The surface this antibody Fv covers is mostly helical: two stretches of the target, distant in sequence, present a mix of charged and hydrophobic side chains, with a few loop residues alongside. The target is an EthD domain-containing protein from Snodgrassella.

Target sequence: MIKLTMLVKRLPNITYEEFDQYWIEHHAPLVASVQNVLNITRYVQTIPHRYPGLDKIIQNGRQAQNFVFDGMAEIWWQNLESMQKNRSSPEAVKALNALMEDEKRFVNHTQSVVWYATERPIISNTNYQTMPLR

Starting design: VH: EVQLVQSGAEVKKPGSSVKVSCKASGGKLGYDEISWVRQAPGQGLEWMGVIFVTFDITDYAQKFQGRVTITADESTSTAYMELSSLRSEDTAVYYCAREMVKNRISYPIYWGQGTLVTVSS VL: NFMLTQPHSVSESPGKTVTISCTRSSGSIGDDSVQWYQQRPGSAPTTVIYRNSNRPSGVPDRFSGSIDSSSNSASLTISGLKTEDEADYYCQSNVNIKANLVFGGGTKLTVL

The predicted pose of the binder on its target:
């Protein structure tokens, strides 16, 4: 399995609420609509928890930098081969361009960080399904 | 402008195709999301698919995959739905439903007037 | 991958208040926004509520929408019922944030 991760910074001229609303209501459906073309197996948006002061405890205890991003996006593929399969086809090129162009409407790409990763599952609680059961 | 005007009623034979149009008056489609929804006589609403107009990205309900094609022409502000291999159970009123998106703001869905497609031998 | 369940019919007298329920079979009602449509006989649907509780321009404020996480449902409430409110009403949501629309089975509102 291979994953793309982006630490997302929003455009400077929009509020967090405008960013979050567009991200879930318009960008997420677009990603879902190109799932089969791009061979995506999982897509997750991670948003900051809003419990007051909780982050300060773990940040202060580690002398960590403040969290400067507005969220995190993650896209998974079964493997590198499936991610690269037909990636230069007209349909895949159109899908990839659509995602990147839509991101420009709410994401500050030059202030965001993106990379490919693999996972090392150390503790597994039994259920990796996206939370459709709740 | 939020008016959607669809093409007129059609009578089709089994095995043929139909192409229904949906014209938005007064503006460009832009970042709009246009769904097609049908309603068989005396039945509820059934989603067929969507187009993200600016990106020309489509997504179809599994039931219609392989038979439906949704397109849009931004120069005429018109979306199209084509359904092939028609059968009698495809007799329905077909609606376009438009979600306008301007400056990251979503507007409520607006419906076309509907197009009756009758499939009979 | 869920169903939206509505009562088949409801009725109430002019001037009274009616509530139409829309119950989600799996997942949380709050995971996806809920829209409500009015459809008069022979006519196309029109939006009366979007994003759970917002009214489009031109929809009277006697129409209101809400969600209730404890019953996993959405509700359309119409106060001050008028005979012109007699119609079919459909709730609609999305499949897990996807663009796929899911409709309730519809509720026929009769105004005596």
């Amino acid at each position: 399995m291979i994953k793309l991760t982006m630490l997302v910074k929003r455009l400077p001229n929009i509020t967090y609420e405008e960013f979050d609303q567009y991200w879930i209501e318009h960008h997420a459906p677009l990603v879902a609509s190109v799932q089969n073309v791009l061979n995506i197996t999982r897509y997750v948006q991670t948003i900051p928890h809003r419990y007051p002061g909780l982050d300060k405890i773990i940040q202060n205890g580690r002398q960590a930098q403040n969290f400067v991003f507005d969220g995190m996006a993650e896209i998974w593929w079964q493997n590198l081969e499936s991610m690269q399969k037909n990636r230069s086809s007209p349909e895949a090129v159109k899908a990839l361009n659509a995602l990147m162009e839509d991101e420009k409407r709410f994401v500050n790409h030059t202030q965001s960080v993106v990379w490919y990763a693999t996972e090392r599952p150390i503790i597994s609680n039994t259920n990796y399904q996206t939370m459709p059961l709740r | 402008e939020v008016q959607l005007v669809q093409s007129g009623a059609e009578v089709k034979k089994p095995g043929s195709s139909v192409k229904v149009s949906c014209k938005a008056s007064g503006g460009k489609l832009g970042y709009d999301e246009i769904s097609w929804v049908r309603q068989a006589p005396g039945q509820g609403l059934e989603w067929m698919g969507v187009i993200f107009v600016t990106f020309d990205i489509t997504d179809y309900a599994q039931k219609f995959q392989g038979r439906v094609t949704i397109t849009a022409d931004e120069s005429t502000s018109t979306a199209y739905m084509e359904l092939s291999s028609l059968r009698s159970e495809d007799t329905a009123v077909y609606y376009c439903a438009r979600e306008m998106v301007k400056n990251r703001i979503s507007y409520p869905i607006y419906w076309g007037q509907g197009t009756l497609v009758t499939v009979s031998s | 991958n869920f169903m939206l369940t509505q009562p088949h019919s409801v009725s109430e007298s002019p001037g009274k208040t009616v509530t139409i329920s829309c119950t989600r079979s799996s997942g949380s009602i709050g995971d996806d926004s809920v829209q409500w449509y009015q459809q008069r006989p022979g006519s196309a649907p029109t939006t009366v509520i979007y994003r759970n509780s917002n009214r489009p321009s031109g929809v009277p404020d006697r129409f209101s929408g809400s969600i209730d996480s404890s019953s996993n449902s959405a509700s359309l409430t119409i106060s001050g019922l008028k005979t012109e409110d007699e119609a079919d009403y459909y709730c609609q949501s999305n499949v897990n944030i996807k663009a796929n629309l899911v409709f309730g089975g519809g509720t026929k509102l009769t105004v005596l």

Every structure and effect described here is a model's prediction, untested by experiment. Numbering runs sequentially along each chain, not by an antibody scheme. Binder residues are labelled heavy-chain or light-chain, and all others belong to the target. Each candidate is made from the best design so far and compared with it.

Light-chain Gly27, in CDR-L1, makes no steady contact with the target. What happens when G27K puts a long, positive side chain there?

Prediction: Affinity is expected to stay about the same, so the starting design stands. The lysine only grazes Thr130, probably too little contact to matter.

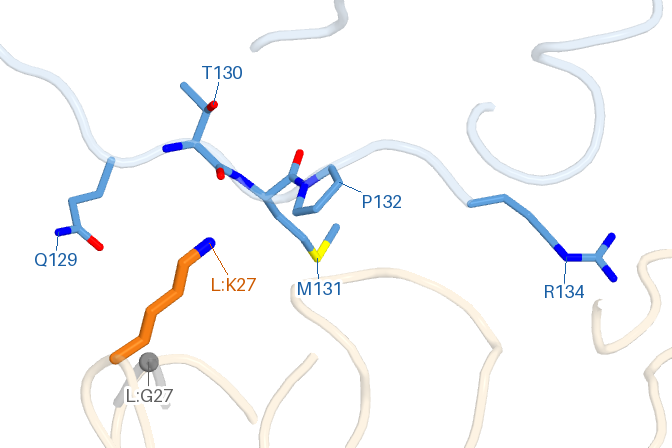
Light-chain G27K near Thr130 and Pro132, with the old side chain in gray, the new one in orange and target residues in blue. Here and below, any dashes link polar atoms that lie close in one sampled model; the text counts only contacts that most of the models share.

Heavy-chain Phe52, in CDR-H2, rests against Pro29 and Leu30. What does the single added hydroxyl of F52Y do?

Prediction: It is expected to reduce affinity sharply, and phenylalanine stays. The binder can no longer be placed with confidence, so there are no new contacts to read. A polar group may fit poorly against this hydrophobic patch.

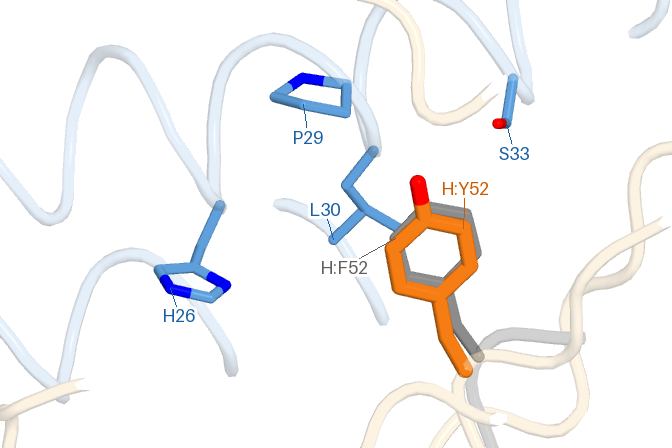
Heavy-chain F52Y with target His26, Pro29, Leu30 and Ser33.

In CDR-H1, heavy-chain Glu33 lies against His26 and hydrogen-bonds to it. How does the shorter, neutral amide of E33N compare?

Prediction: This substitution is expected to reduce affinity and is set aside. Asparagine hardly reaches His26. Heavy-chain Ser106 gains a hydrogen bond to Glu25 and light-chain Asp32 meets Leu133, but these apparently do not repay the lost bond.

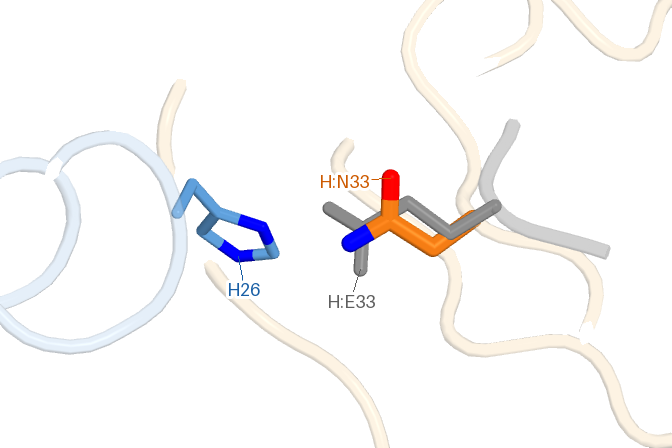
Heavy-chain E33N beside target His26.

What about heavy-chain E33D, which shortens that same partner of His26 by one carbon while keeping its charge?

Prediction: Aspartate is expected to reduce affinity greatly, so glutamate remains. No reliable binding geometry emerges. Since both shorter residues fare worse, the position seems to need glutamate's reach, and negative charge alone is insufficient.

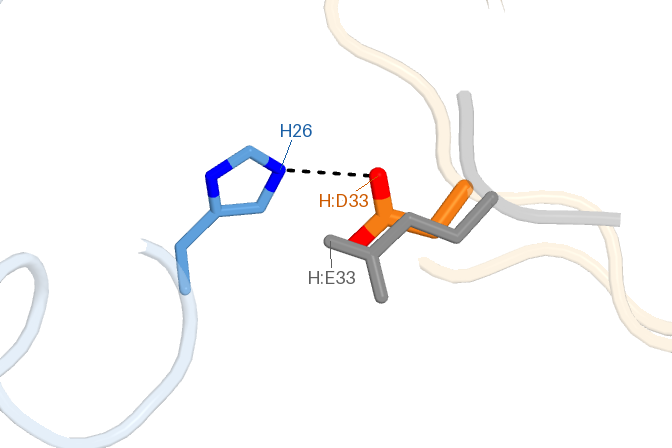
Heavy-chain E33D beside target His26.

Light-chain Lys98, in CDR-L3, leans on Ala32. What follows when K98S trims it to a small polar residue?

Prediction: The change is expected to reduce affinity severely and is dropped. The modelled complex becomes uncertain. Serine may be too short to reach Ala32, though one contact does not readily explain so large an effect.

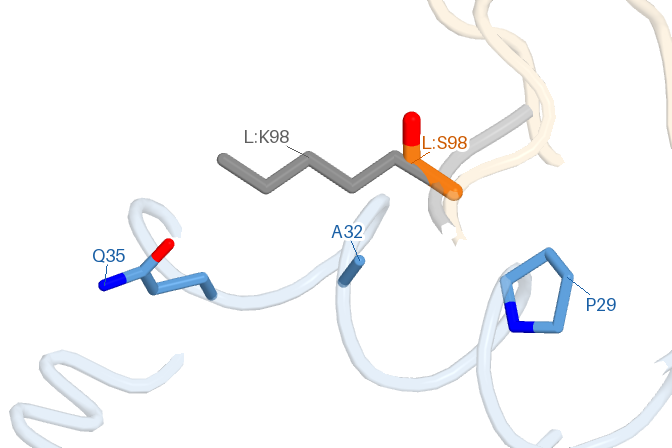
Light-chain K98S with target Pro29, Ala32 and Gln35.

Heavy-chain Asp56, in CDR-H2, meets Lys94 twice, through a backbone hydrogen bond and a salt bridge. How does an aromatic ring fare there, in D56Y?

Prediction: Tyrosine is expected to reduce affinity by a wide margin, and aspartate is retained. This candidate has no trustworthy placement on the target. A likely cause is the loss of the negative charge that pairs with Lys94.

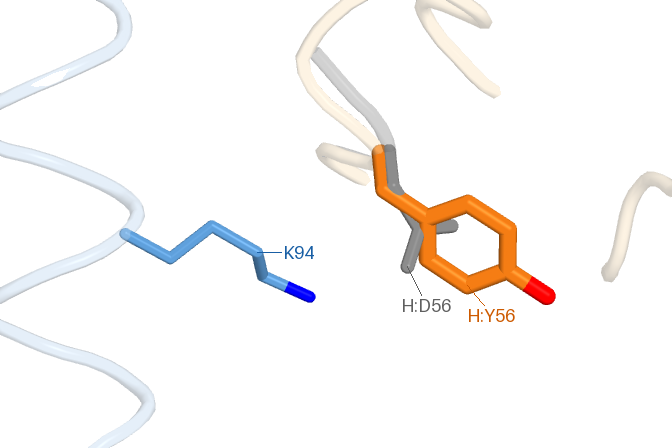
Heavy-chain D56Y, overlaid on the earlier design's pose, with target Lys94.

Heavy-chain Tyr31, in CDR-H1, lies against Arg105. What comes of exchanging its ring for a carboxylate, with Y31E?

Prediction: The exchange is expected to enhance affinity, and this candidate becomes the best design so far. Glutamate still contacts Arg105, whose positive charge plausibly favors an acidic neighbor. Arg105 also gains a hydrogen bond from heavy-chain Thr54 and contact with heavy-chain Phe55, while heavy-chain Arg104 reaches Phe106. The gain comes even though light-chain Arg51 loses its hydrogen bond to Gln21 and its salt bridge with Glu25.

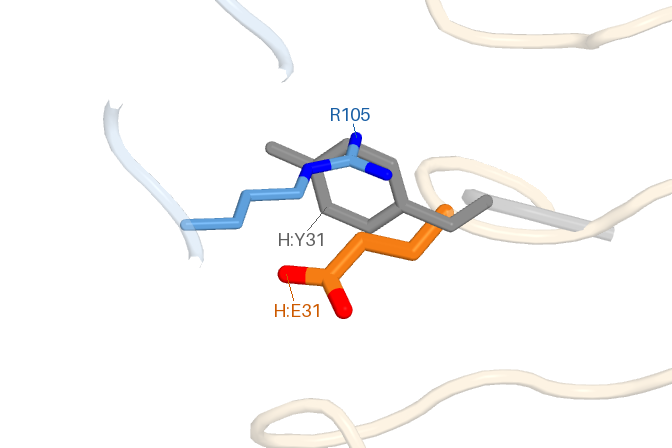
Heavy-chain Y31E beside target Arg105.

Heavy-chain Thr54, in CDR-H2, now hydrogen-bonds to Arg105. What if T54W offers the arginine a broad aromatic face instead?

Prediction: Tryptophan is expected to reduce affinity, so threonine stays. The new ring finds no steady contact, heavy-chain Phe55 parts from Arg105, and heavy-chain Val101 parts from Tyr22. The added bulk seems to disturb the interface while contributing nothing itself.

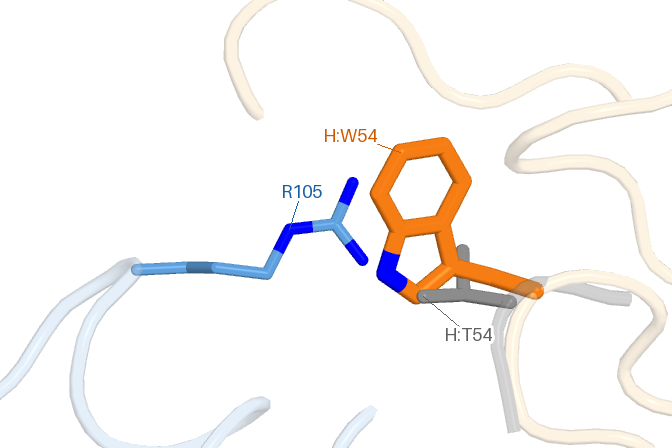
Heavy-chain T54W with target Arg105.

Next door, heavy-chain Phe55 sits among Leu30, Ala98, Glu101, Asp102 and Arg105. What does a hydroxyl do on this ring, in F55Y?

Prediction: Here it is expected to enhance affinity, and the substitution is carried forward. Tyrosine keeps the packing against the first four residues and forms hydrogen bonds to Arg105 and to both the side chain and backbone of Asp102. The contrast with heavy-chain F52Y suggests that a hydroxyl pays when polar partners are positioned to receive it.

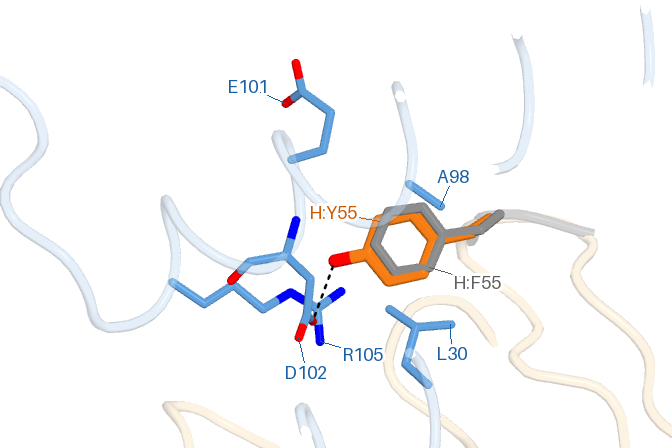
Heavy-chain F55Y among target Leu30, Ala98, Glu101, Asp102 and Arg105.

Light-chain Asp31, in CDR-L1, has no consistent partner on the target. Does removing its charge with D31N matter?

Prediction: No appreciable change in affinity is expected, and the substitution is left behind. Asparagine finds no partner either, which probably explains the indifference.

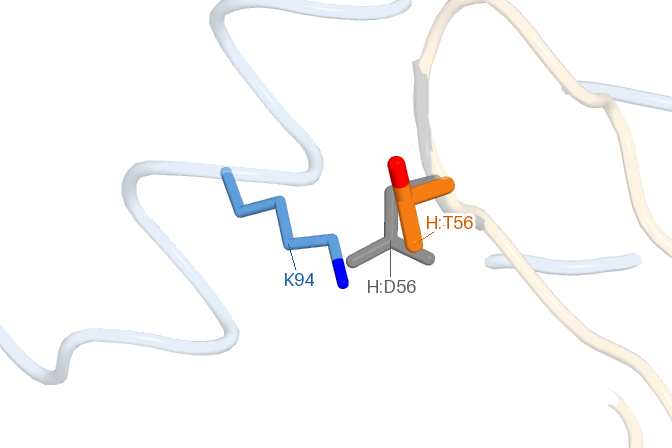
Light-chain D31N with target Thr130, Pro132 and Leu133.

Heavy-chain Glu99, in CDR-H3, only brushes His26 at this stage. What is the effect of reversing its charge with E99K?

Prediction: Affinity is expected to hold roughly level, leaving the best design so far unchanged. Lysine lies against His26 and hydrogen-bonds to the backbone of Glu25, and heavy-chain Ser106 also bonds to Glu25. However, heavy-chain Thr54 loses its bond to Arg105 and heavy-chain Tyr55 its contact with Glu101, so gains and losses may cancel.

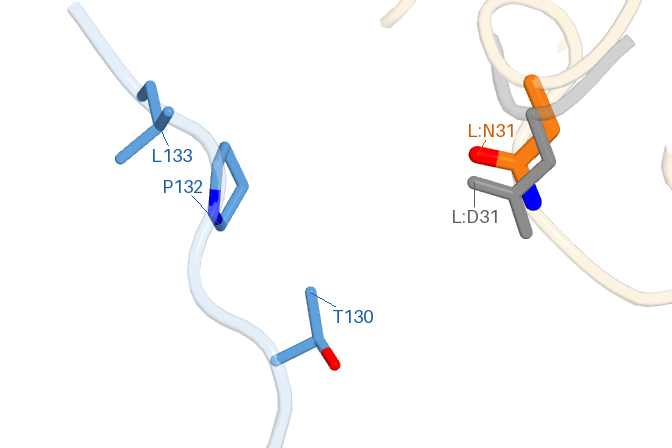
Heavy-chain E99K with target Glu25, His26 and Pro29.

In the same loop, heavy-chain Ser106 hydrogen-bonds to His26. What happens when heavy-chain S106I and E99K are made together, changing two neighbors of that histidine?

Prediction: The pair is expected to enhance affinity, and both substitutions are kept. Isoleucine trades the hydrogen bond for packing against Tyr22, Glu25 and His26, while lysine again bonds to the Glu25 backbone. Heavy-chain Glu33 and heavy-chain Phe52 settle against His26, and light-chain Arg51 recovers its bond to Gln21. The two losses seen with lysine alone recur, and heavy-chain Asp59 loses its bond to Ser33. Because E99K alone makes little difference, isoleucine appears to supply the gain, probably by covering more of the helix. Whether it needs the lysine is unknown.

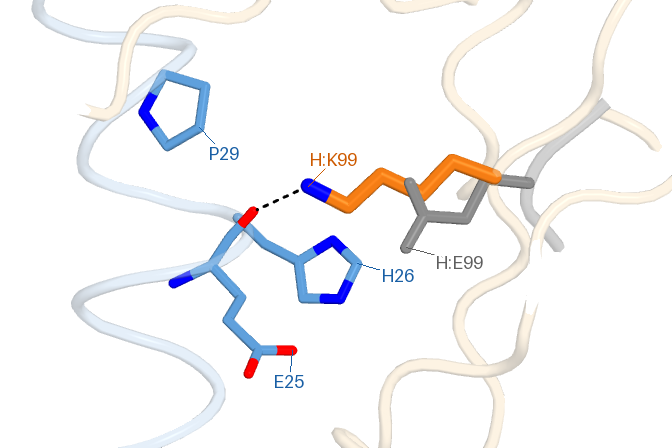
Heavy-chain S106I and E99K with target Gln21, Tyr22, Glu25 and His26.

Light-chain Ile97, in CDR-L3, makes a hydrophobic contact with Ile24. How does the more polar ring of I97H do in its place?

Prediction: Histidine is expected to enhance affinity and joins the best design so far. It touches the same Ile24, while heavy-chain Asp59 regains its hydrogen bond to Ser33. The local contacts offer no clear explanation for the improvement.

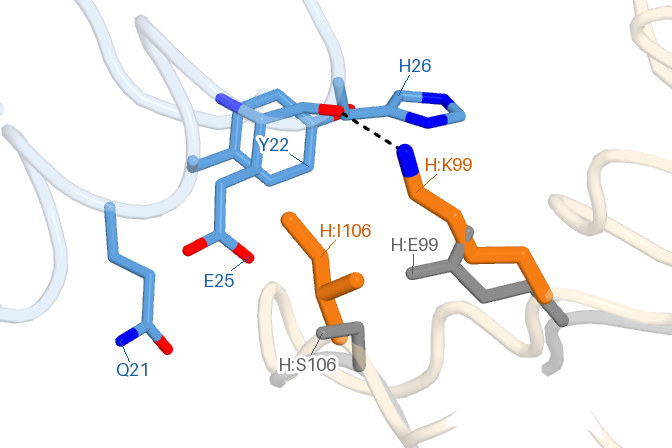
Light-chain I97H with target Ile24, Ala28, Pro29 and Leu133.

Heavy-chain Asp59, in CDR-H2, both touches Ser33 and hydrogen-bonds to it. What does D59R, longer and oppositely charged, bring?

Prediction: The expected affinity is much the same, so aspartate stays. Arginine keeps contact with Ser33 but bonds to the backbone of Ala32, and heavy-chain Ile57 exchanges a contact with Ala95 for one with Ser33. This looks like an even trade.

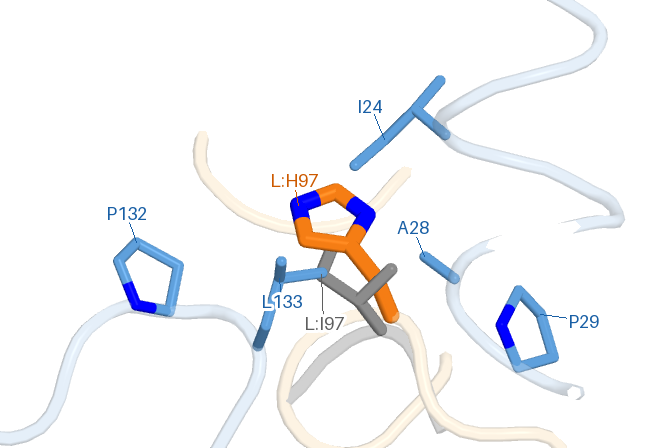
Heavy-chain D59R with target Ala32 and Ser33.

Heavy-chain Phe52 now lies across His26, Pro29 and Leu30. What results when F52D puts a small acid there?

Prediction: The acid is expected to reduce affinity drastically, and phenylalanine is retained. No dependable model of the complex results. Aspartate would remove the ring's packing and set a charge against nonpolar side chains. Together with the tyrosine result, this suggests a site that tolerates polarity poorly.

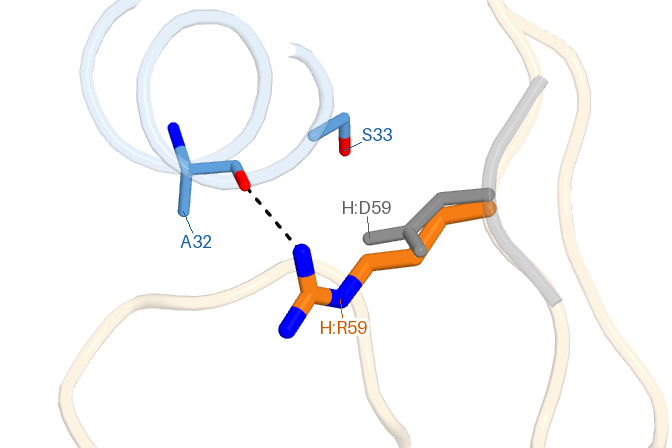
Heavy-chain F52D, overlaid on the earlier design's pose, with target His26, Pro29, Leu30 and Ser33.



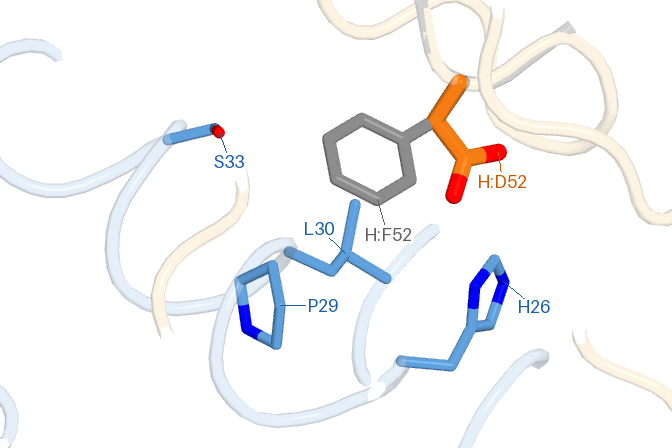
The best design overall carries heavy-chain Y31E, F55Y, E99K and S106I with light-chain I97H. Together they are expected to enhance affinity greatly over the start, and the interface is modelled with confidence.

Final design: VH: EVQLVQSGAEVKKPGSSVKVSCKASGGKLGEDEISWVRQAPGQGLEWMGVIFVTYDITDYAQKFQGRVTITADESTSTAYMELSSLRSEDTAVYYCARKMVKNRIIYPIYWGQGTLVTVSS VL: NFMLTQPHSVSESPGKTVTISCTRSSGSIGDDSVQWYQQRPGSAPTTVIYRNSNRPSGVPDRFSGSIDSSSNSASLTISGLKTEDEADYYCQSNVNHKANLVFGGGTKLTVL

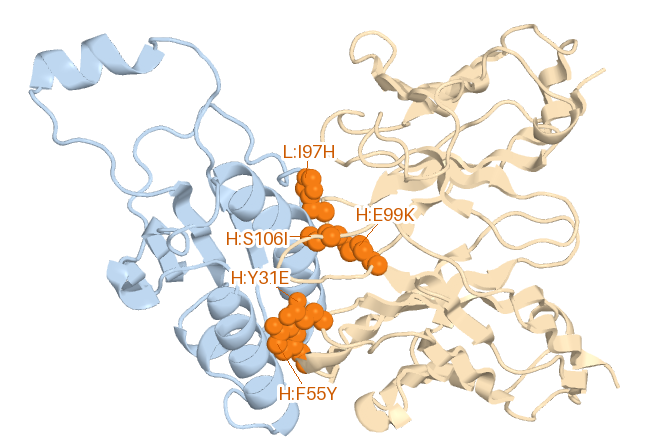
The whole final complex, with the target in pale blue, the binder in pale orange and side chains that differ from the start as orange spheres.

What, then, does this target want from a binder? The predictions favor a nonpolar ring at heavy-chain 52 over Pro29 and Leu30, and a tyrosine at heavy-chain 55 that packs while bonding to Asp102 and Arg105. They also favor isoleucine at heavy-chain 106 against Tyr22, Glu25 and His26, at least alongside heavy-chain Lys99. Around these they favor well-placed acids: heavy-chain Glu31, which forms a salt bridge with Arg105 in the final model, heavy-chain Glu33 reaching His26, and heavy-chain Asp56 paired with Lys94. Light-chain His97 and light-chain Lys98 are the preferred partners for Ile24 and Ala32.

The predictions disfavor polarity at heavy-chain 52, shorter side chains at heavy-chain 33 or light-chain 98, a bulky ring at heavy-chain 54, and loss of the charge at heavy-chain 56.